An arginine near the end of a helix marked the site on the Smr domain of endonuclease MutS2 from Caldicellulosiruptor saccharolyticus. All three heavy-chain binding loops of the starting antibody Fv converged on it.

Target sequence: IDVRGKTSDDAILDVDKYLDDAYTSGLRQVTIIHGKGTGVLRQAIRNFLKRHPLVKSFRDGTYGEGEQGVTIVELR

Starting Fv: VH: QVQLVQSGAEVKKPGASVKVSCKASGYTLTELAVHWVRQAPGQGLEWMGYIYLDIGYKKYNEKFKGKATMTSDTSASTAYMELSSLRSDDTAVYYCARRKNPKGLGLAYWGQGTTVTVSS VL: DIVMTQSPSTLSASVGDRVTITCKASQSISNMLAWYQQKPGKAPKLLISDASTLQSGVPSRFSGSGSGTEFTLTISSLQPDDFATYFCQQVRQTSSTFGQGTKLEIK

The predicted pose of the binder on its target:
């Protein structure tokens, strides 16, 4: 899912809906594209992810995945 | 241990509003959502929605959109639920509840319930 | 919404009996089911999370099993304190739902 350019509130809403849909579809891993920017959006999303019941873990992207412009999420 | 203490019983007339409070005390994690669950007399449990106290992110059961409004006061560790345009079928016990931790899915902590009675 | 259907609606049993309560989901919820006990005038009490994980302080005569769409709560030897209403809850979706309840009565 791509949430670049969104406010933190709008991005959290979209991410929450996306995680539920992805888990229902049986996905085990998803990517959230938020960009690097000032880091405000990235931090807001990661703060939400660490409390989300469907999230097992999350990390930065590696080379080829988007590095700090994305967050890779493993679903439970 | 976490305790959820709710406001007292309310008797209202049809068309009125009511605001129920749920104060978390003890060692509590404000980053966990407070859930609201109702139980009409002699009936089962209905999930109404949840609100995260710290960020105010909330989600409603579609059935209760427009009826219920959830808010929070993070500094007071308190969640609120307001029911508007009350009808007799809004008569129920309203519970707040919370999970034990971010990864546990069951509601481990419950308030004592707030009875709301709507009668003419 | 995922519909949770419990059976039976009412169960009469004697102290010492083995009882089984069933909960069926309208679609797969994996193991994302909780069981609750509720006594009259009291809030529900969480017994089991994740279909089979017994909560701290809950007697070992309670057990849960199942995955996907069919789940059971079993009380191996019924005690006087166990007469109550039991609810299952799907926690797969954030818009979660409860079963209609099973009232366990003394015979």
């Amino acid at each position: 899912i791509d949430v670049r350019g969104k406010t933190s509130d709008d991005a959290i809403l979209d991410v929450d809906k996306y995680l539920d849909d992805a888990y229902t579809s049986g996905l085990r891993q998803v990517t959230i594209i938020h960009g690097k920017g000032t880091g405000v959006l990235r931090q807001a999303i990661r703060n939400f992810l660490k409390r989300h019941p469907l999230v097992k873990s999350f990390r930065d992207g590696t080379y080829g995945e988007g590095e700090q412009g994305v967050t890779i999420v493993e679903l439970r | 241990q976490v305790q959820l203490v709710q406001s007292g019983a309310e008797v209202k007339k049809p068309g009125a509003s009511v605001k129920v409070s749920c104060k978390a005390s003890g060692y509590t994690l404000t980053e966990l959502a407070v859930h609201w669950v109702r139980q009409a007399p002699g009936q089962g449990l209905e999930w109404m929605g949840y609100i995260y106290l710290d960020i105010g992110y909330k989600k409603y059961n579609e059935k209760f959109k427009g009826k219920a409004t959830m808010t929070s006061d993070t500094s007071a560790s308190t969640a609120y639920m307001e029911l508007s345009s009350l009808r007799s079928d809004d008569t129920a016990v309203y519970y707040c509840a919370r999970r034990k931790n971010p990864k546990g899915l069951g509601l481990a902590y419950w308030g004592q319930g707030t009875t709301v009675t709507v009668s003419s | 919404d995922i519909v949770m259907t419990q059976s039976p609606s009412t169960l009469s049993a004697s102290v010492g009996d083995r009882v089984t309560i069933t909960c069926k989901a309208s679609q797969s919820i994996s193991n994302m089911l909780a069981w609750y006990q509720q006594k009259p005038g009291k809030a529900p009490k969480l017994l089991i999370s994740d279909a089979s994980t017994l909560q701290s302080g809950v007697p070992s005569r309670f057990s849960g099993s199942g995955s996907g769409t069919e789940f059971t709560l079993t009380i191996s030897s019924l005690q006087p304190d166990d007469f109550a209403t039991y609810f299952c809850q799907q926690v797969r979706q954030t818009s979660s739902t409860f079963g209609q309840g099973t009232k366990l009565e003394i015979k």

Binder residues carry H: or L: for the heavy or light chain, target residues have no prefix, and numbering is sequential along each chain. Besides the arginine, Arg51, the site included Phe48, a helical face bearing Asp16, Asp20 and Tyr23, the loop from His52 to Val55, and Arg76. Each trial mutated the best design so far, the incumbent. All structures, and all verdicts on whether binding rose, fell or held, came from computation rather than measurement.

## Trial 1

H:E31D/D54W/I55D/L105D replaced H:Glu31, whose backbone hydrogen-bonded to Arg51, and H:Asp54, which formed a salt bridge with it. H:Ile55 and H:Leu105 had only grazed the target. The variant ranked lower. H:Asp55 took over the salt bridge, but the pose shifted and H:Tyr57 lost Ile12, Leu13 and Asp16. Relocating the charge may have drawn the loop off that helix.

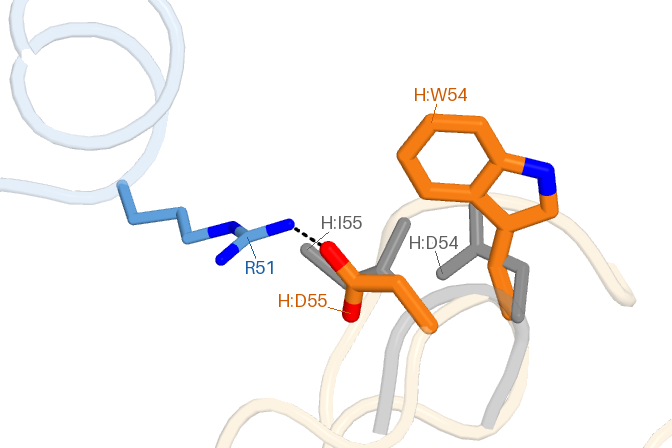
H:I55D/D54W near Arg51, with the old binder overlaid on the new pose, old side chains in gray, new ones in orange and target residues in blue. Only one of the repeated predictions is pictured each time, with dashes for its possible hydrogen bonds; some don't hold up in repeat predictions, and the text doesn't count them.

## Trial 2

H:Y52F/L:T94S removed the hydroxyl from a ring lying against Arg51 and a methyl from a threonine without lasting contacts. The modelled interface deteriorated sharply. No reliable pose emerged, leaving the cost of such small changes unexplained.

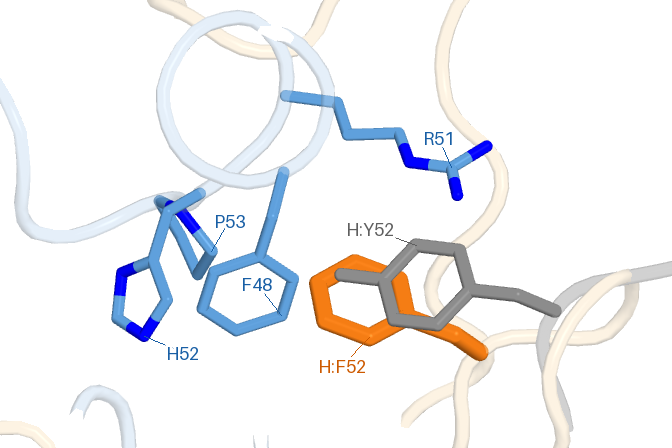
H:Y52F with Phe48, Arg51, His52 and Pro53.

## Trial 3

H:E31Q/H:L105Y/L:R92Y altered the glutamate at Arg51, the leucine near Pro53, and L:Arg92, which paired with Asp20 and rested on Tyr23 and Thr24. The result was expected to be a much weaker binder. It could not be placed with confidence, although losing the arginine's polar contacts may have contributed.

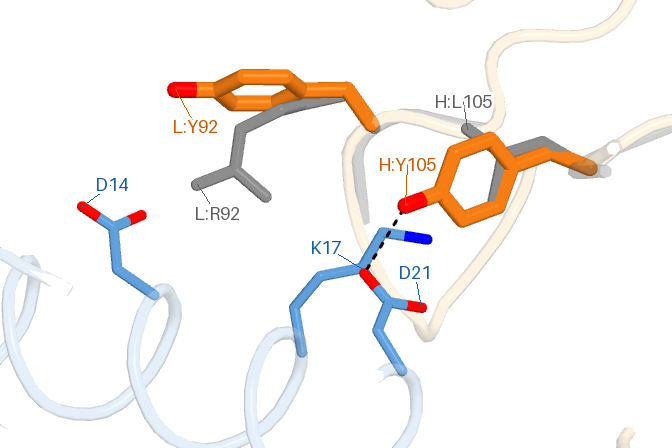
L:R92Y/H:L105Y with Asp14, Lys17 and Asp21, the old binder overlaid on the new pose.

## Trial 4

H:E31W/P102Q/K103I changed two neighbours of Arg51 along with H:Lys103, which hydrogen-bonded to the backbone of His52 and Val55. The set was predicted to impair binding. H:Trp31 lay against Arg51 and the H:Gln102 backbone bonded to Arg76, but H:Ile103 merely brushed Arg76. An isoleucine side chain cannot donate hydrogen bonds to the loop's carbonyls, a plausible source of the loss.

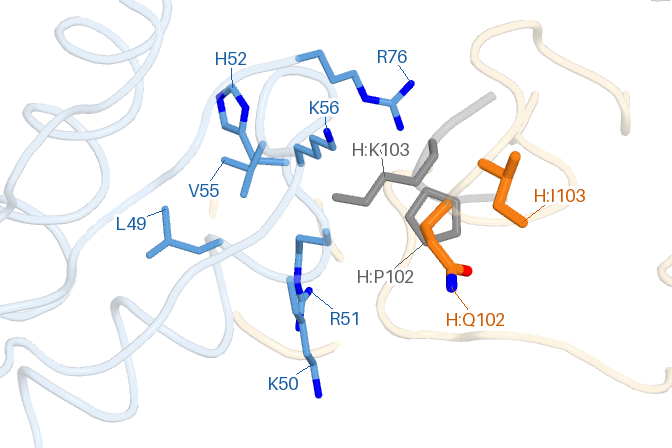
H:P102Q/K103I with Arg51, His52, Val55 and Arg76.

## Trial 5

H:Y52L/K58T/R99P came with L:R92F. H:Tyr52 had touched Arg51, H:Arg99 Pro53, and L:Arg92 the Asp20 helix, while H:Lys58 had no steady partner. The design ranked lower, and its pose was too uncertain to implicate any one mutation.

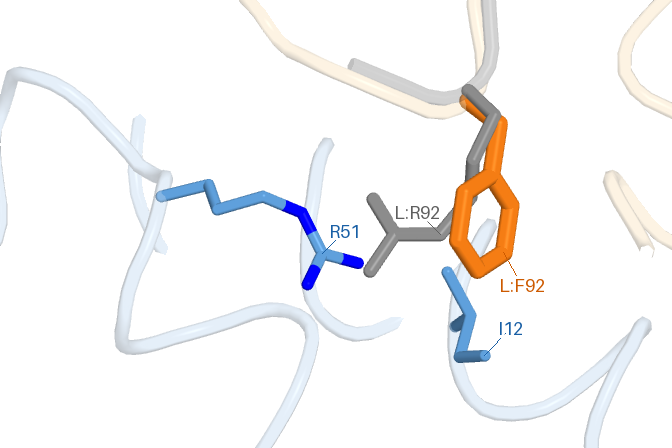
L:R92F with Ile12 and Arg51, the old binder overlaid on the new pose.

## Trial 6

H:I55W/L105E exchanged an isoleucine that skimmed Phe48 and Arg51 and a leucine that skimmed Pro53 and Arg76. The pair was predicted to be harmless but no better, so the starting design remained. H:Trp55 now hydrogen-bonded to Tyr23 and leaned on Arg76, while H:Glu105 had no lasting contact. Because the pose differed, the tie said little about the original arrangement.

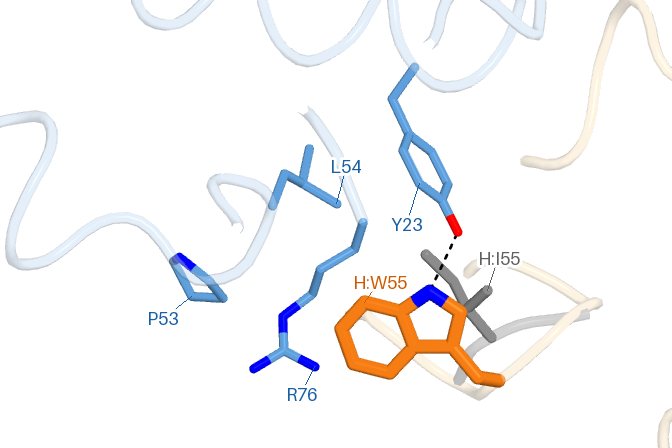
H:I55W with Tyr23, Pro53, Leu54 and Arg76, the old binder overlaid on the new pose.

## Trial 7

H:R99P/H:P102V/L:R92L replaced the arginine on Pro53, the proline on Arg51 and the arginine paired with Asp20. The modelled interface improved, and all three mutations were carried forward. H:Pro99 made no steady contact, H:Val102 still met Arg51, and L:Leu92 rested against Asp20. Elsewhere, H:Tyr50 hydrogen-bonded to Asp16 and L:Asn31 to Tyr23, while H:Ile55 closed on Arg51. Shedding long, charged side chains may have let neighbouring residues settle closer, offsetting the lost salt bridge.

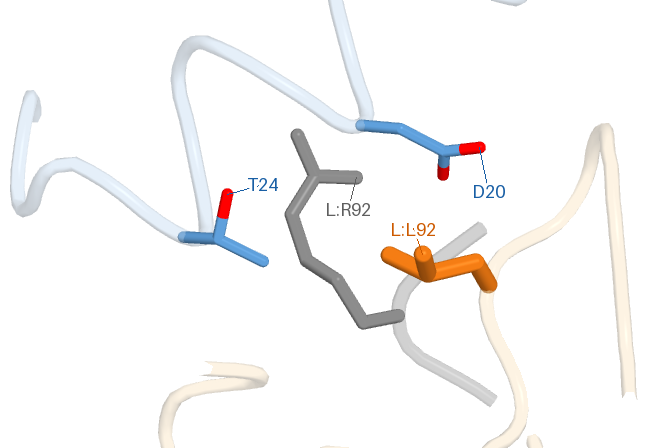
L:R92L with Asp20 and Thr24, the old binder overlaid on the new pose.

## Trial 8

H:Y52L/H:L105F/L:M32L altered the tyrosine now hydrogen-bonded to the Arg51 backbone, the leucine covering Pro53, Leu54 and Arg76, and the methionine against Tyr23 and Leu54. This combination ranked far lower and gave no dependable pose. Crowding by H:Phe105 was one possible cause.

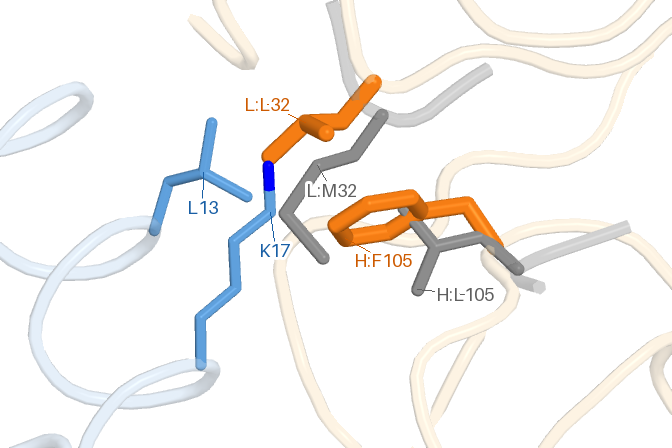
H:L105F/L:M32L with Leu13 and Lys17, the old binder overlaid on the new pose.

## Trial 9

H:Y52F was combined with L:S30R/M32L/T94S. Besides the tyrosine on Arg51 and the methionine on Tyr23 and Leu54, this changed L:Ser30, on Thr24, and L:Thr94, which now touched Asp16 and Lys17 and hydrogen-bonded to Asp20. The variant was predicted to improve binding and became the incumbent.

H:Phe52 contacted both Phe48 and Arg51, and L:Arg30 extended over Tyr23, Thr24 and Gly26, bonding to the Tyr23 backbone. L:Leu32 and L:Ser94 preserved their predecessors' contacts. The wider coverage probably helped. H:Y52F/L:T94S had fared badly in trial 2, so its effect apparently depended on the surrounding sequence.

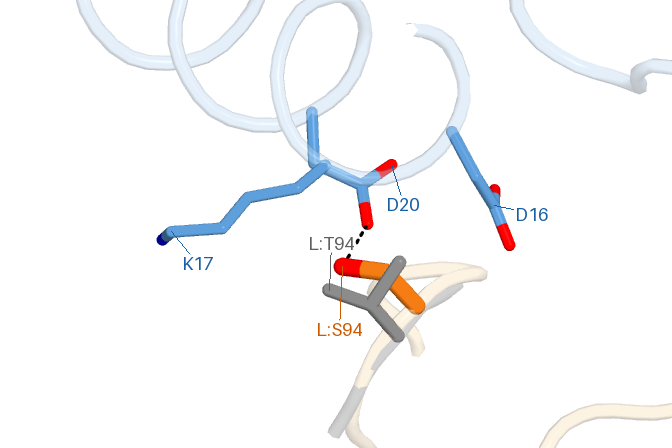
L:T94S with Asp16, Lys17 and Asp20.

## Trial 10

H:G104D/L:Q93M replaced a glycine at the edge of Pro53 and a glutamine that lay on His52 and Pro53 while its backbone bonded to Asp20. The design ranked slightly higher, and both mutations were kept. Their contacts were unchanged, although L:Leu92 now reached Thr24. Methionine may have suited the histidine and proline rings better than a polar amide did.

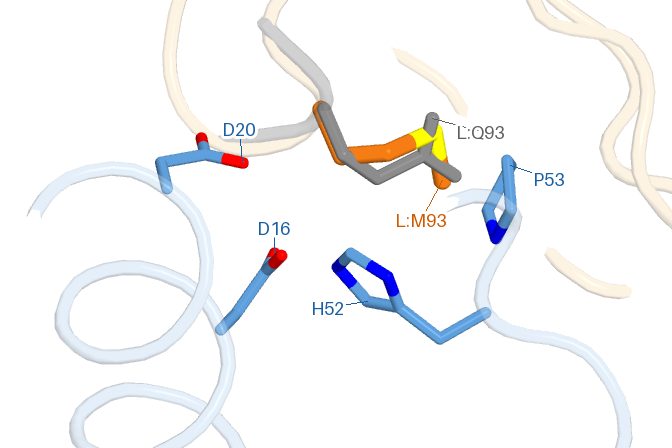
L:Q93M with Asp16, Asp20, His52 and Pro53.

## Trial 11

H:F52L/H:K103R/L:R30S changed the ring on Phe48 and Arg51, the lysine bonded to the backbone of Lys50, His52 and Val55, and the arginine over Tyr23. Together they were predicted to be very harmful. The Fv adopted another pose, with H:Leu52 on Pro53, L:Ser30 on Asp9, and H:Arg103 near the like charge of Lys50. Disturbing several anchors at once may have undone the earlier arrangement.

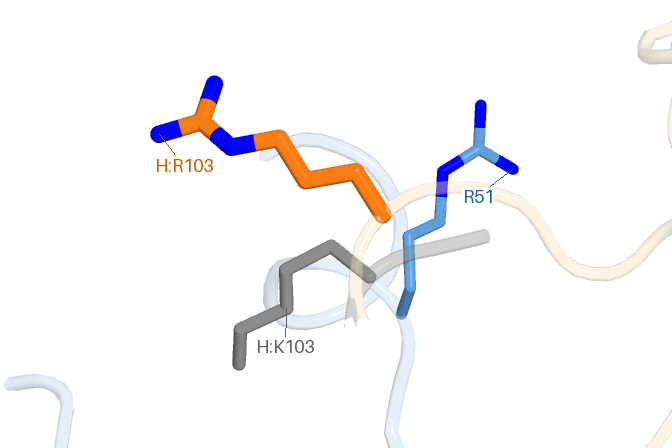
H:K103R with Arg51, the old binder overlaid on the new pose.

## Trial 12

H:V34M/L53M altered residues without steady target contacts, and L:L92R restored arginine where leucine had touched Asp20 and Thr24. Predicted binding was essentially unchanged, and the incumbent stayed. L:Arg92 formed salt bridges with Asp20 and Asp21 but approached Lys17, while L:Arg30 neared Arg28. Repulsion and lost heavy-chain hydrogen bonds may have cancelled the gain.

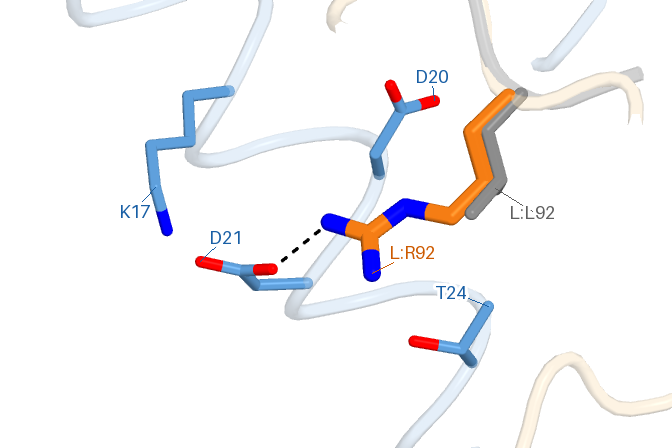
L:L92R with Lys17, Asp20, Asp21 and Thr24.

## Trial 13

H:V102K/H:L105G/L:S28L replaced the valine on Arg51, the leucine on Pro53 and a serine just reaching Thr24. The modelled interface deteriorated greatly. H:Lys102 bonded to the backbone of Lys50 and Val55, but H:Lys103 lost its Lys50 bond, H:Gly105 lost Pro53, and H:Tyr57 left Leu13 and Asp16. The adjacent lysines perhaps competed for carbonyls, while glycine removed nonpolar packing.

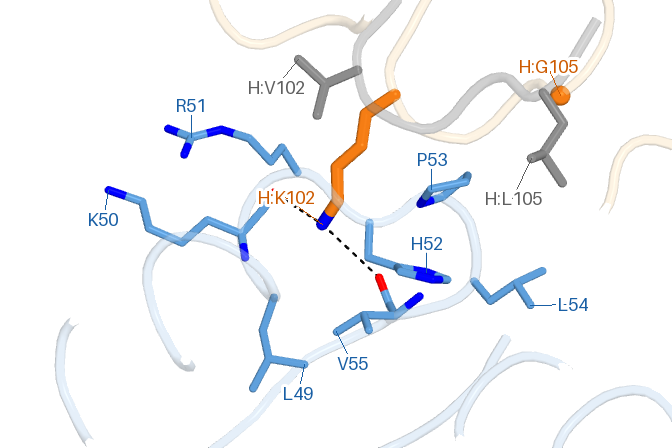
H:V102K/L105G with the target segment from Leu49 to Val55.

## Trial 14

L:R30S/L92F shortened the arginine spanning Tyr23, Thr24 and Gly26 and enlarged the leucine on Asp20 and Thr24. This was expected to give a weaker binder. L:Ser30 lost Gly26 and the Tyr23 backbone bond, and L:Phe92 found no new partners. Heavy-chain contacts with Leu13, Asp16 and Phe48 also lapsed, suggesting that the disturbance spread across the interface.

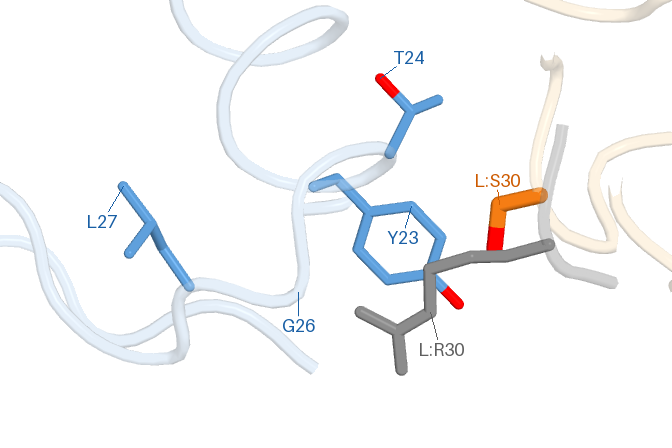
L:R30S with Tyr23, Thr24, Gly26 and Leu27.

## Trial 15

H:F52L/Y57W/K103R changed the phenylalanine on Phe48 and Arg51, the lysine bonded to the loop backbone, and H:Tyr57, which covered Ile12, Leu13 and Phe48 and hydrogen-bonded to Asp16. The set was predicted to be slightly helpful and was adopted.

H:Leu52 kept its partners, H:Trp57 extended the packing to Asp9, and H:Arg103 bonded to the backbone of Val55 and Lys56 and, through its own backbone, to Arg76. The broader indole may have outweighed the loss of the Asp16 hydrogen bonds from H:Tyr50 and H:Tyr57. Trial 11 had shared H:F52L/K103R, but lacked both H:Trp57 and L:Arg30.

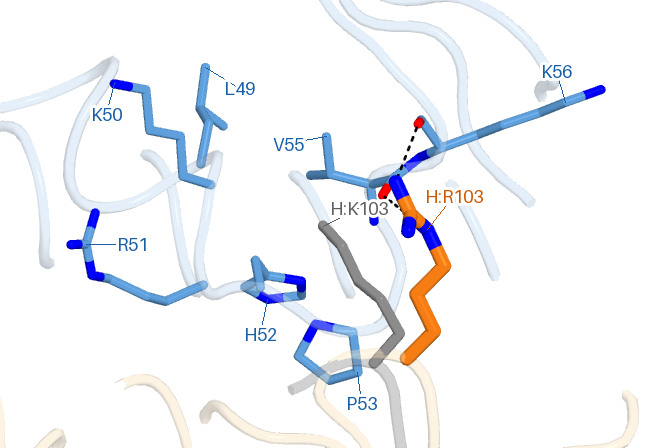
H:K103R with Lys50, His52, Val55 and Lys56.

## Trial 16

H:Y50R/V102F accompanied L:S94Y/S95H. H:Val102 had rested on Arg51 and L:Ser94 had engaged Asp16 and Asp20, whereas H:Tyr50 and L:Ser95 were marginal contacts. The variant ranked about level and was not kept. H:Arg50 paired with Asp16, H:Phe102 spread onto His52 and Pro53, and L:Tyr94 reached Leu13 and Lys17. However, the serine's side-chain bond to Asp20 vanished, H:Trp57 lost Asp9 and Leu13, and H:Leu52 lost Phe48. New contacts seemed simply to displace old ones.

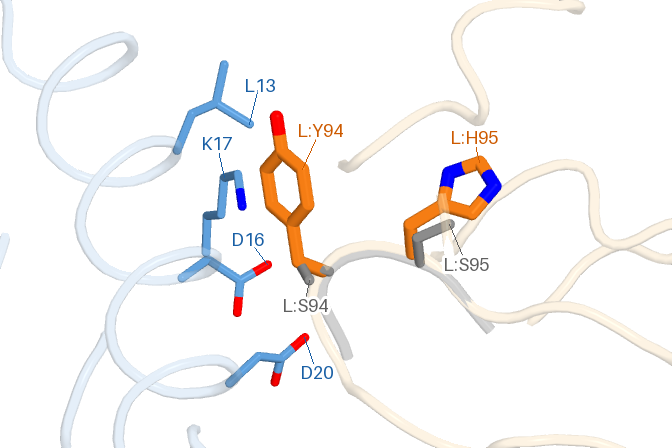
L:S94Y/S95H with Leu13, Asp16, Lys17 and Asp20.

## Trial 17

H:L105W/L:L32F/L:L92F put aromatic rings in place of the leucines that covered Pro53, Leu54, Tyr23 and Asp20. The design ranked far lower. The pose shifted, all three new residues met Arg76, and H:Leu52 and H:Ile55 lost Phe48 and Arg51, respectively. The rings were probably too bulky for the existing fit.

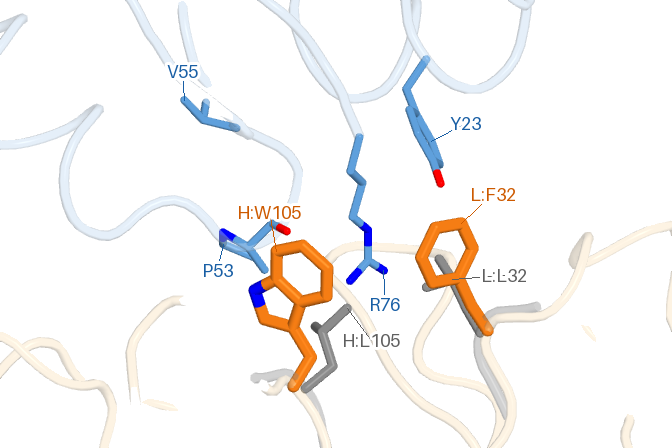
H:L105W/L:L32F with Tyr23, Pro53, Val55 and Arg76, the old binder overlaid on the new pose.

## Trial 18

H:D54W/V102S/R103E/L105Q replaced the aspartate and valine at Arg51, the arginine bonded to Val55 and Lys56, and the leucine on Pro53 and Leu54. The mutations were predicted to impair binding severely. H:Trp54 lay on Arg51 and bonded to the Asn47 backbone, and H:Glu31 took up the salt bridge. Yet H:Ser102 made only glancing contact, H:Glu103 retained just its backbone bond to Arg76, and H:Gln105 lost Leu54. Poorer packing and glutamate's inability to donate to carbonyls were likely contributors.

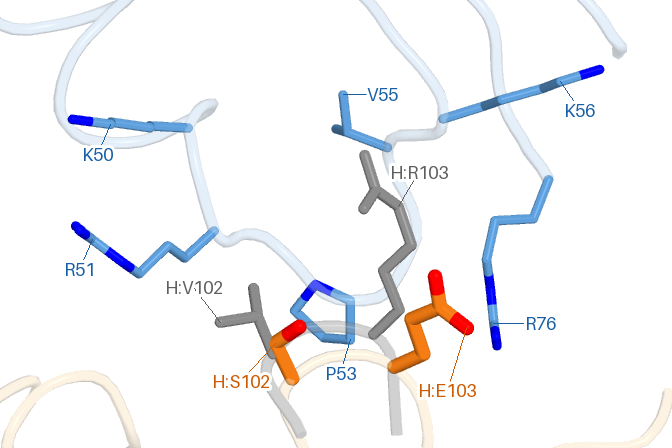
H:V102S/R103E with Arg51, Pro53, Val55, Lys56 and Arg76.

## What the predictions favored

The design from trial 15 was the best overall and ranked far higher than the start, with a confidently modelled interface. It carried H:Y52L/Y57W/R99P/P102V/K103R/G104D and L:S30R/M32L/R92L/Q93M/T94S.

Final Fv: VH: QVQLVQSGAEVKKPGASVKVSCKASGYTLTELAVHWVRQAPGQGLEWMGYILLDIGWKKYNEKFKGKATMTSDTSASTAYMELSSLRSDDTAVYYCARPKNVRDLGLAYWGQGTTVTVSS VL: DIVMTQSPSTLSASVGDRVTITCKASQSIRNLLAWYQQKPGKAPKLLISDASTLQSGVPSRFSGSGSGTEFTLTISSLQPDDFATYFCQQVLMSSSTFGQGTKLEIK

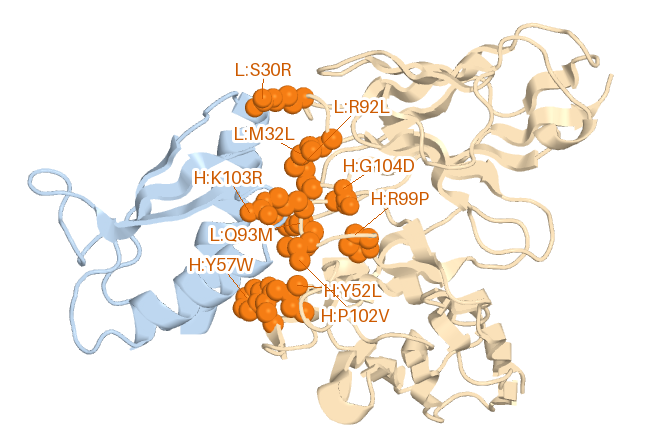
The final complex, with the target in pale blue, the binder in pale orange and side chains that differ from the start as orange spheres.

Because mutations always came in groups, preferences at single positions remained inferences. In the heavy chain, the predictions favored surrounding Arg51 with an acid, H:Asp54, and nonpolar side chains, H:Leu52, H:Ile55 and H:Val102. They also favored a broad aromatic at H:57 over Ile12, Leu13 and Phe48, lysine or arginine at H:103 to donate hydrogen bonds to the backbone around Val55, and leucine at H:105 against Pro53 and Leu54.

In the light chain, they favored L:Arg30, L:Asn31 and an aliphatic L:32 around Tyr23, with L:Asp50 paired to Arg76. Asp20 was well served by L:Leu92, the backbone of L:Met93 and a small hydroxyl side chain at L:94, and added salt bridges there brought no net predicted gain. The predictions disfavored combinations that put aromatic rings at L:92 or H:105, tryptophan at H:54, or a side chain unable to donate hydrogen bonds at H:103, as well as those that returned L:Arg30 to serine.